User: The target is the protein component of ribonuclease P from an Acidobacteriaceae bacterium. What is its site like for this 73-residue minibinder?

Target sequence: MVPLPPPHAKSRRVLRPPEFRQIYQTGIRMTSRYFTAFCLRESGSDPSRFGYTVPKAVGKAVERNRIRRRMKEAVRSRASSIPNDWAVVFNPRRSALDAPFEELCREVGRIFARCNAS

Starting binder: DKEAEEFMDKLADIIEVEAKKQGASEFEIEYAWDYVDENIKSYVKELGGASKKDLKKWVKEMYEVLKEEMENQ

This is the structural model for those sequences.
Amino acid sequence: MVPLPPPHAKSRRVLRPPEFRQIYQTGIRMTSRYFTAFCLRESGSDPSRFGYTVPKAVGKAVERNRIRRRMKEAVRSRASSIPNDWAVVFNPRRSALDAPFEELCREVGRIFARCNAS
Amino acid sequence: DKEAEEFMDKLADIIEVEAKKQGASEFEIEYAWDYVDENIKSYVKELGGASKKDLKKWVKEMYEVLKEEMENQ
Repeated sequence: MVPLPPPHAKSRRVLRPPEFRQIYQTGIRMTSRYFTAFCLRESGSDPSRFGYTVPKAVGKAVERNRIRRRMKEAVRSRASSIPNDWAVVFNPRRSALDAPFEELCREVGRIFARCNAS
Repeated sequence: DKEAEEFMDKLADIIEVEAKKQGASEFEIEYAWDYVDENIKSYVKELGGASKKDLKKWVKEMYEVLKEEMENQ
């Protein structure tokens, strides 16, 4: 039998389902052509944390995985531009699948700039 | 890594199916997906030759372990 993975060490960088729910329900909603972002300011959550939700309606499993990977990379490219103490959940649309990557990064940056301005 | 991406694509469907059997919402599924993605290189090494039956069993057991961490907040 293949060994089970060790229990996930508690990490403040990983959003857990109750945190996803809170951010999705109470966060500031910001929209883009490629995604909706839910942004919640969390005292003491330095550095900022990110999560992604890509429901079945968006596409087939392989397409959803590609969207997840593209979103993670776009967020990584712009993570230095958001201030500390934010938690952001991204809900991409199918249009994120074929978006030029530079445009996806630009839209993420625009969301992060709005967080900085608030 | 192409091998890791292809393996993750295979596992993603299994994760969604097995998690839903255990009452997962989209949020639990995304948590499980991210957990496997973070460890995908190790899992390719350990599970890359496993049958679909064995992968389903592994995913079921993995998700049972993760359930405790998901409530930890």

Reply: The site combines a proline-rich N-terminal loop, a patch containing F20, Y24 and T53, and a basic helix bearing R64, R68, R69 and K72. The binder meets it with three helices. All structures and changes in binding described here are predictions, not measurements.

User: With the starting binder as the parent sequence, what do A19→M, E26→D and W33→Y do?

Reply: This mutant ranks lower. In the binder's second helix, W33 lies against target N65 and R68 and hydrogen-bonds to N65, whereas tyrosine keeps only R68. Neither M19 nor D26 makes a steady contact, so losing the link to N65 is a plausible cause.

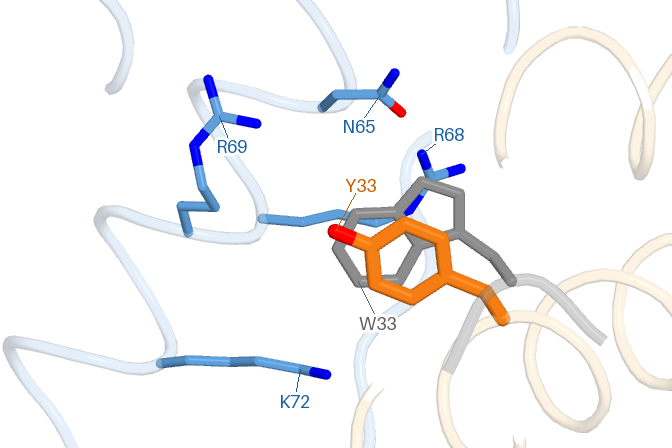
Binder W33→Y near target N65 and R68, with the old side chain gray, the new one orange and target residues blue. Throughout, dashed lines are the polar contacts of just the one model drawn; the discussion ignores those that don't recur across predictions.

User: What about F27→D, E28→F and E61→L?

Reply: Predicted affinity decreases sharply. Binder F27 nestles among target P17, F20, R21, Y24 and T53. Aspartate pairs with R21 but gives up Y24 and T53, probably a poor trade on so nonpolar a patch. F28 cannot keep the glutamate's salt bridge to target R21, and L61 leaves target M1.

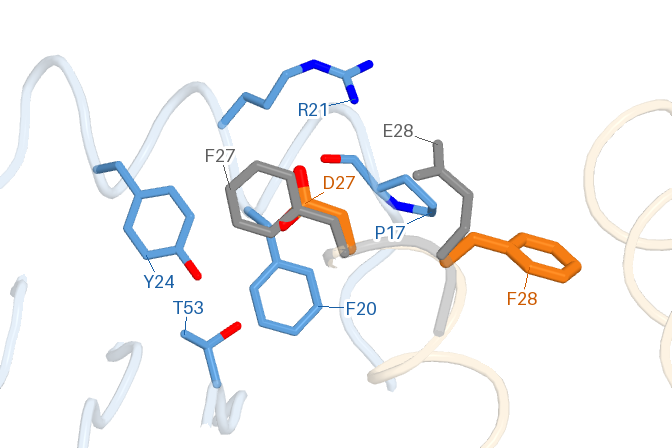
Binder F27→D and E28→F beside target P17, F20, R21 and Y24.

User: And E5→K, E26→R and E46→V?

Reply: They give a large predicted loss. K5 still touches target R69, R26 gains a hydrogen bond to target T53, and position 46 moves from target V2 to P5. Those contacts hardly explain the result. Replacing acids with basic or neutral residues may be costly against a basic site, and binder F27 also loses target T53.

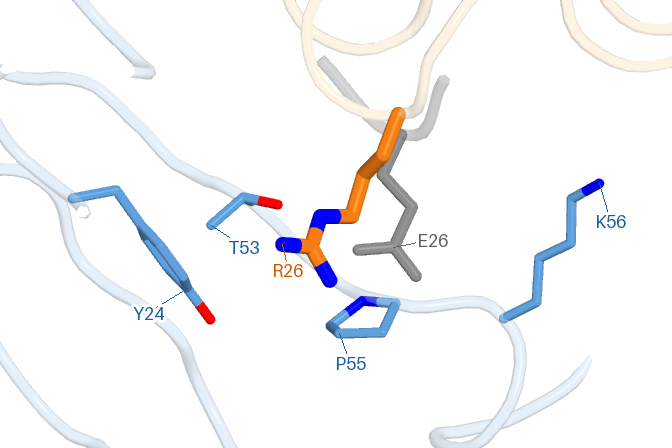
Binder E26→R near target T53, P55 and K56.

User: How do D13→E, Y31→W and E61→M fare?

Reply: The mutant is less likely to bind, by the model. Binder Y31 runs along target V14, L15, R16 and P17, but tryptophan meets only P17, suggesting that the larger ring fits poorly. E13 stays peripheral, and M61 trades target M1 for a faint touch on P5.

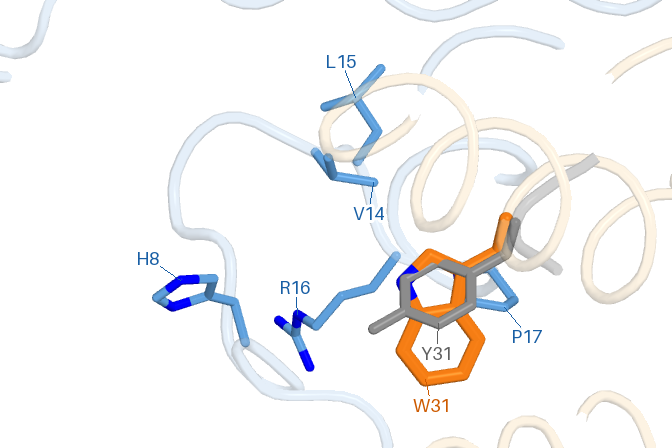
Binder Y31→W along target V14, L15, R16 and P17.

User: What happens with E5→L, E16→R and E28→F?

Reply: It ranks far lower, and the binder cannot be placed with confidence. In the parent sequence, E16 on the first helix forms salt bridges with target R64 and R68. An arginine there would probably be repelled, while the other swaps remove acids next to target R69 and R21.

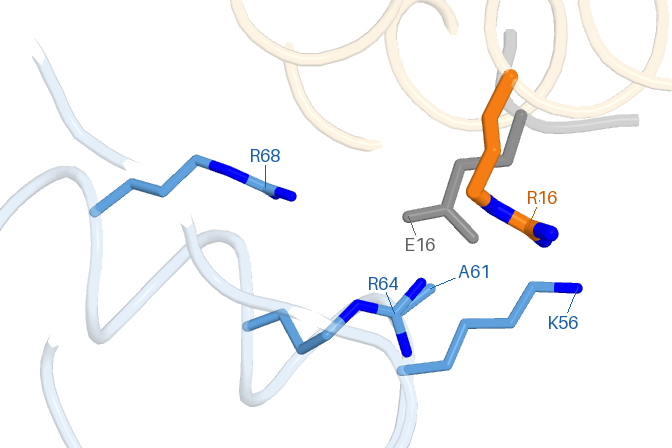
Binder E16→R with target K56, R64 and R68.

User: Suppose the swaps are Y43→I, W58→F and V65→D?

Reply: That is computed to be strongly unfavorable. Binder Y43 rests on target P5, with W58 and V65 against target L4. F58 keeps its contact, but I43 and D65 make no steady ones. Smaller side chains and a new charge may spoil the nonpolar surface that receives this loop.

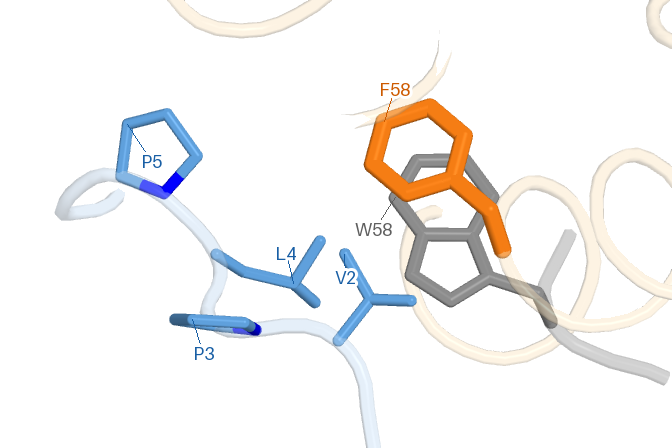
Binder W58→F beside target V2, P3, L4 and P5.

User: What of E26→W, E28→I and Y31→Q?

Reply: The predicted loss is large. Q31 only grazes target V14, abandoning the stretch that tyrosine covers, and I28 loses target P17 and R21. W26 does reach target P17 and F20, but the binder shifts and its D9 parts from target N65 and R69. The new aromatic contact apparently cannot compensate.

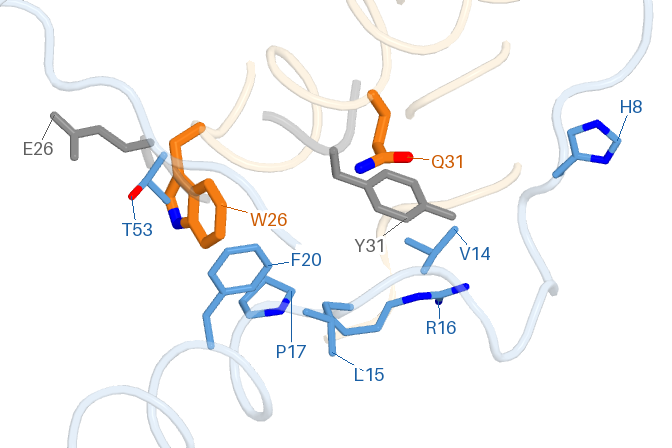
Binder Y31→Q and E26→W near target V14, P17 and F20.

User: How about E5→K, E46→R and N72→D?

Reply: Predicted affinity decreases. K5 finds a salt bridge with target E73, but R46 loses target V2 and merely skims the neighboring loop, while D72 remains marginal. The added net positive charge may outweigh the new ion pair.

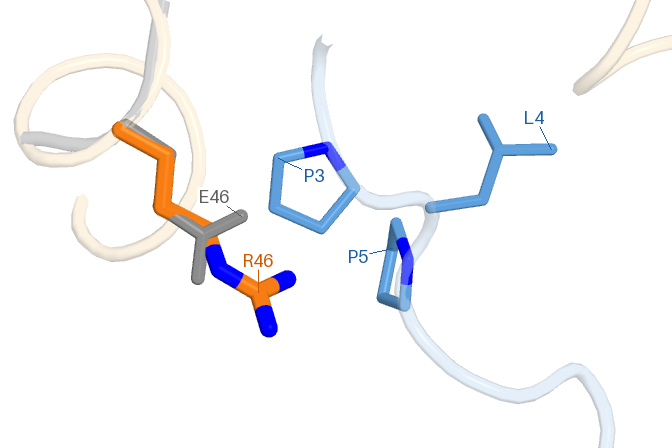
Binder E46→R near target P3, L4 and P5, with the old binder laid onto the new pose.

User: What follows from E30→R, E38→K and E46→D?

Reply: By the model, this mutant is far less likely to bind, and no reliable pose emerges. Binder E30 ordinarily sits against target Y52 and T53, hydrogen-bonds to the V54 backbone and pairs with R68. Reversing its charge probably breaks that network, though the accompanying swaps may contribute.

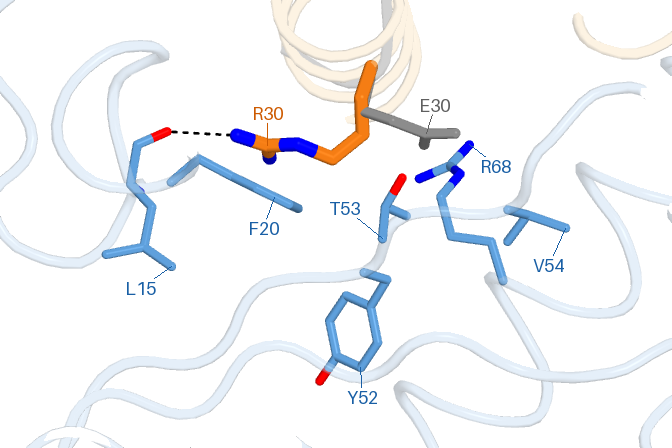
Binder E30→R among target Y52, T53, V54 and R68.

User: And E16→D, W58→R and E61→D?

Reply: The combination is computed to be unfavorable. D16 keeps the salt bridge to target R64 but misses R68, consistent with its shorter reach. On the binder's third helix, R58 only brushes target L4, where tryptophan offers a broad nonpolar face, and D61 loses target M1.

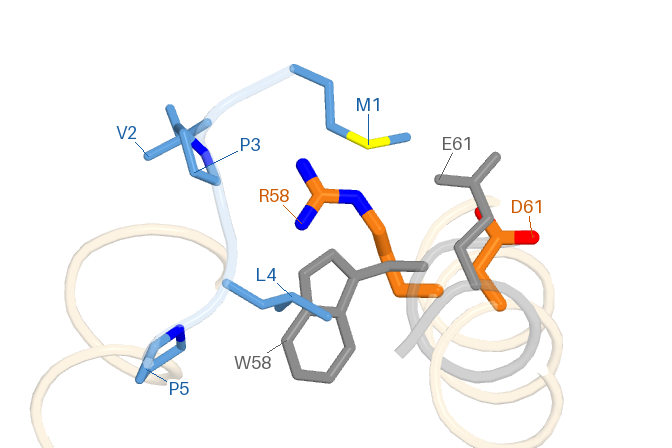
Binder W58→R and E61→D beside target M1 through P5.

User: What do E16→N, E30→T and Y35→H give?

Reply: A large predicted loss. The neutral N16 and T30 forfeit the salt bridges to target R64 and R68. H35 retains target H8 but loses P5 and the hydrogen bond to the P6 backbone. The binder shifts and its D34 picks up target R68, seemingly an inadequate substitute.

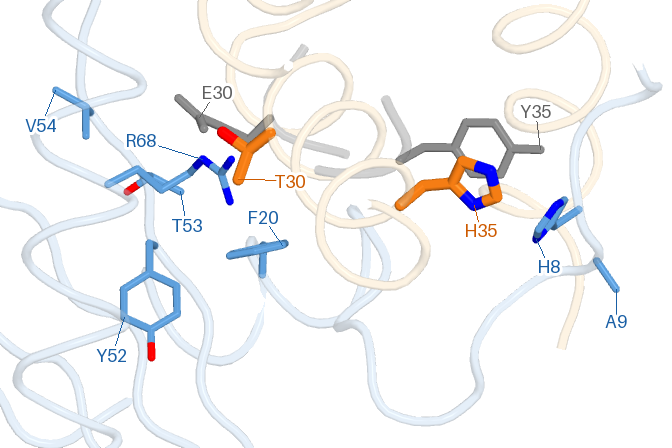
Binder E30→T and Y35→H with target H8, F20, T53 and R68.

User: Where does the mutant with E26→V, Y35→F and E46→M rank?

Reply: It ranks lower. F35 still covers target P5 but leaves H8 and has no hydroxyl for the P6 backbone. V26 finds no steady partner, and M46 loses target V2. The tyrosine hydroxyl may matter, although this mutant does not isolate it.

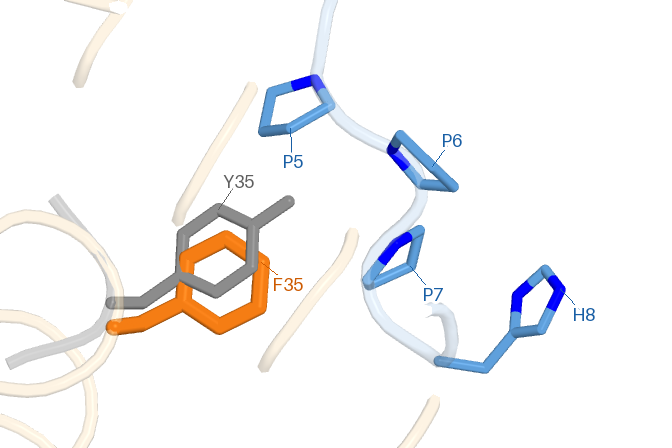
Binder Y35→F along target P5, P6, P7 and H8.

User: What about E26→L, W33→H and D34→T?

Reply: Predicted affinity increases, and this mutant becomes the parent sequence. L26 settles against target T53 and P55, where glutamate scarcely makes contact. H33 preserves the hydrogen bond to target N65 and adds one to R68. T34 exchanges a salt bridge with target K72 for contact with V14. Better nonpolar fit and extra hydrogen bonding may both help, but the credit belongs to the set.

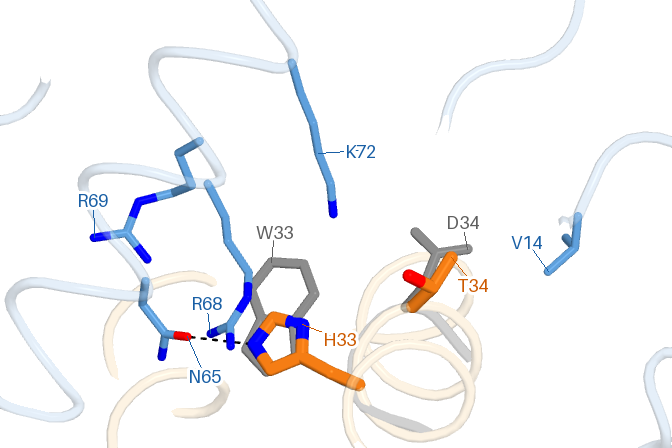
Binder W33→H and D34→T near target V14, N65, R68 and K72.

User: On that parent sequence, what do W58→A, M62→I and V65→L do?

Reply: They are computed to be highly unfavorable. In this parent, binder W58 contacts target V2 and P5 and hydrogen-bonds to the P3 backbone, all of which alanine loses. I62 moves from target P5 to L4, and L65 just reaches P7. Removing the big ring may also loosen the binder's own fold.

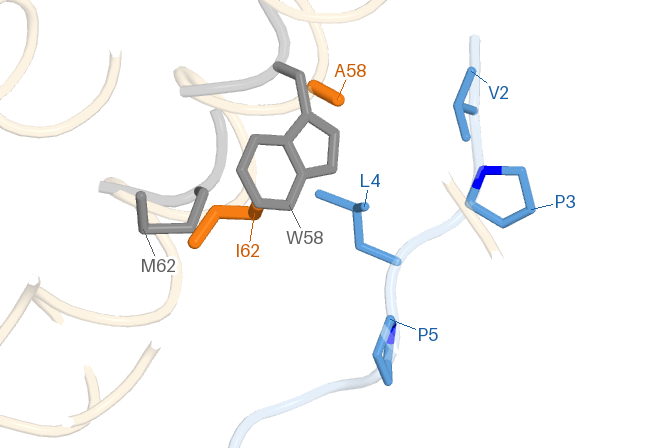
Binder W58→A and M62→I beside target V2, P3, L4 and P5.

User: And K10→R, E61→Q and E69→Y?

Reply: This mutant ranks higher, so all three swaps join the parent sequence. Where E69 touches target H8, Y69 lies against P7 and A9 and makes a backbone hydrogen bond to R16. Q61 sits more closely on target L4, while R10 has no steady contact. Aromatic rings pair well with proline, so improved packing along the loop is a reasonable explanation.

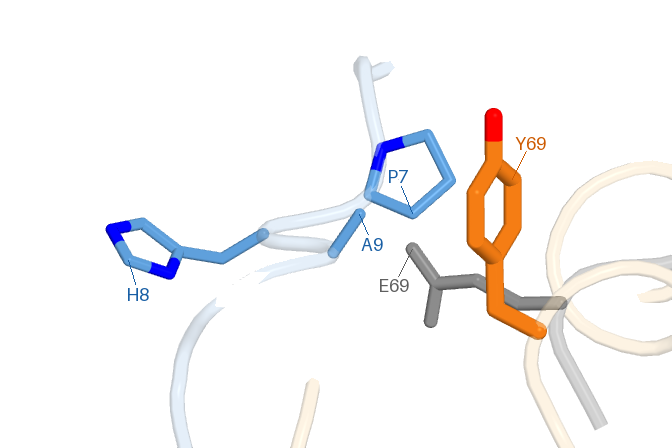
Binder E69→Y near target P7, H8 and A9.

User: From there, how do Y43→L, V65→L and Y69→E fare?

Reply: Predicted affinity decreases greatly. L43 loses target P5, although L65 adds H8. E69 trades the ring's packing for a hydrogen bond to target H8 and salt bridges with K10 and R16. The pose shifts, and binder M8 and D9 lose their hydrogen bonds to target N65, which may offset those new pairs.

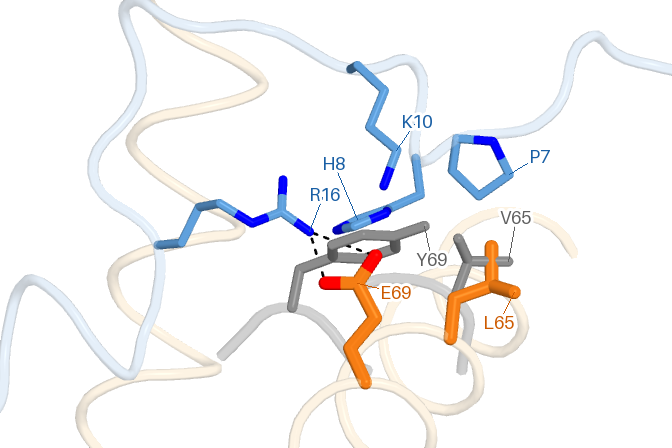
Binder Y69→E and V65→L near target P7, H8, K10 and R16, with the old binder laid onto the new pose.

User: What happens with T34→D, W58→A and M62→I?

Reply: The mutant ranks far lower. D34 restores the salt bridge to target K72 and A58 touches L4, but the binder shifts and its first helix loses hydrogen bonds to target N65. Since W58 and M62 hardly meet the target in this parent, their role may be to support the binder's shape.

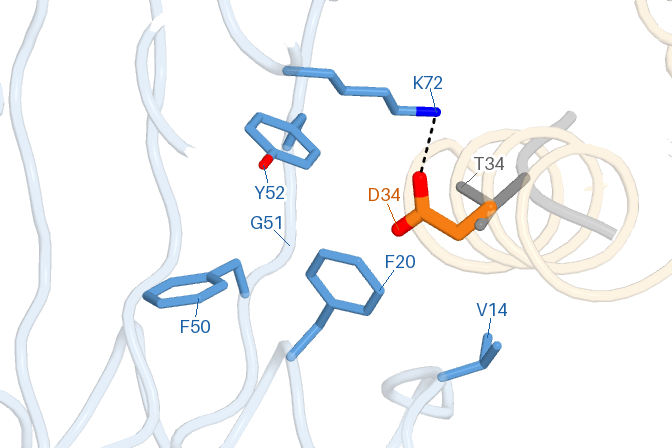
Binder T34→D among target V14, F20, Y52 and K72.

User: How about E5→N, L47→R and K57→H?

Reply: That is a predicted loss. N5 gives up the salt bridge with target R69, while R47 and H57 make only glancing contact with the target's N-terminal loop. The pose shifts here too, perhaps because the acid helps hold the first helix in place.

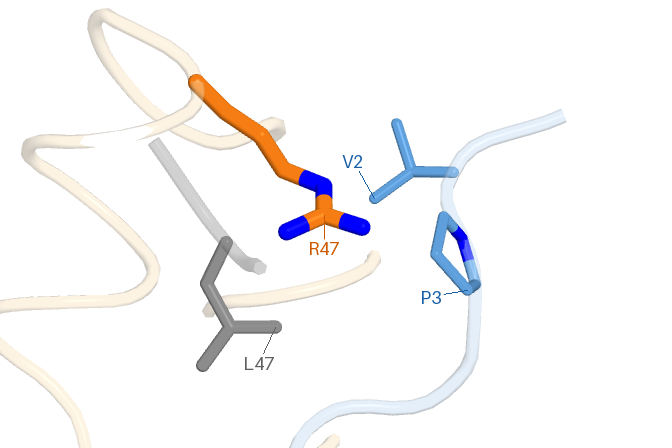
Binder L47→R near target V2 and P3, with the old binder laid onto the new pose.

User: And M62→I, Y69→E and N72→E?

Reply: Binding is much less likely, by the model. E69 keeps target A9 and forms a salt bridge with R16, but loses P7 and the backbone hydrogen bond. I62 and E72 offer little contact, and binder E28 loses its salt bridge to target R21. Extra negative charge alone seems insufficient, even against this basic target.

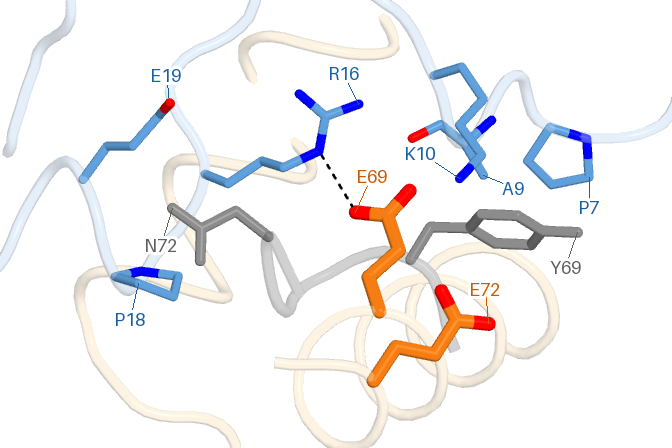
Binder Y69→E and N72→E near target P7, A9, K10 and R16.

User: Which design ranks highest overall?

Reply: The one carrying K10→R, E26→L, W33→H, D34→T, E61→Q and E69→Y. It ranks far higher than the start, and its interface is predicted with confidence.

Final binder: DKEAEEFMDRLADIIEVEAKKQGASLFEIEYAHTYVDENIKSYVKELGGASKKDLKKWVKQMYEVLKEYMENQ

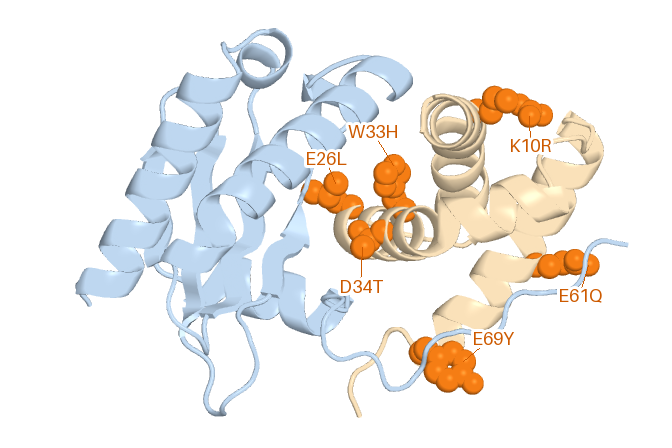
The final complex, with the target pale blue, the binder pale orange and side chains that differ from the start as orange spheres.

User: What does this target want from a binder?

Reply: The predictions favor acids placed directly opposite its basic residues: binder E5 and D9 at target R69, E16 at R64, E28 at R21, E30 at R68 and D37 at K72. They also favor hydrogen bonds to target N65, supplied by binder D9, H33 and the M8 backbone.

The less polar surfaces call for well-fitted side chains. Binder L26 covers target T53 and P55, F27 fills the patch around target F20, and Y31 follows target V14 through P17. Binder tyrosines 35, 43 and 69 line the proline-rich loop, with Q61 at target L4 and W58 and M62 possibly supporting the fold.

Because the swaps come in groups, individual preferences remain inferences. Still, the predictions argue against reversing or neutralizing the acids at binder positions 5, 16 and 30, replacing the rings at 27, 31, 35, 43 and 58, or trading the packing of Y69 for salt bridges.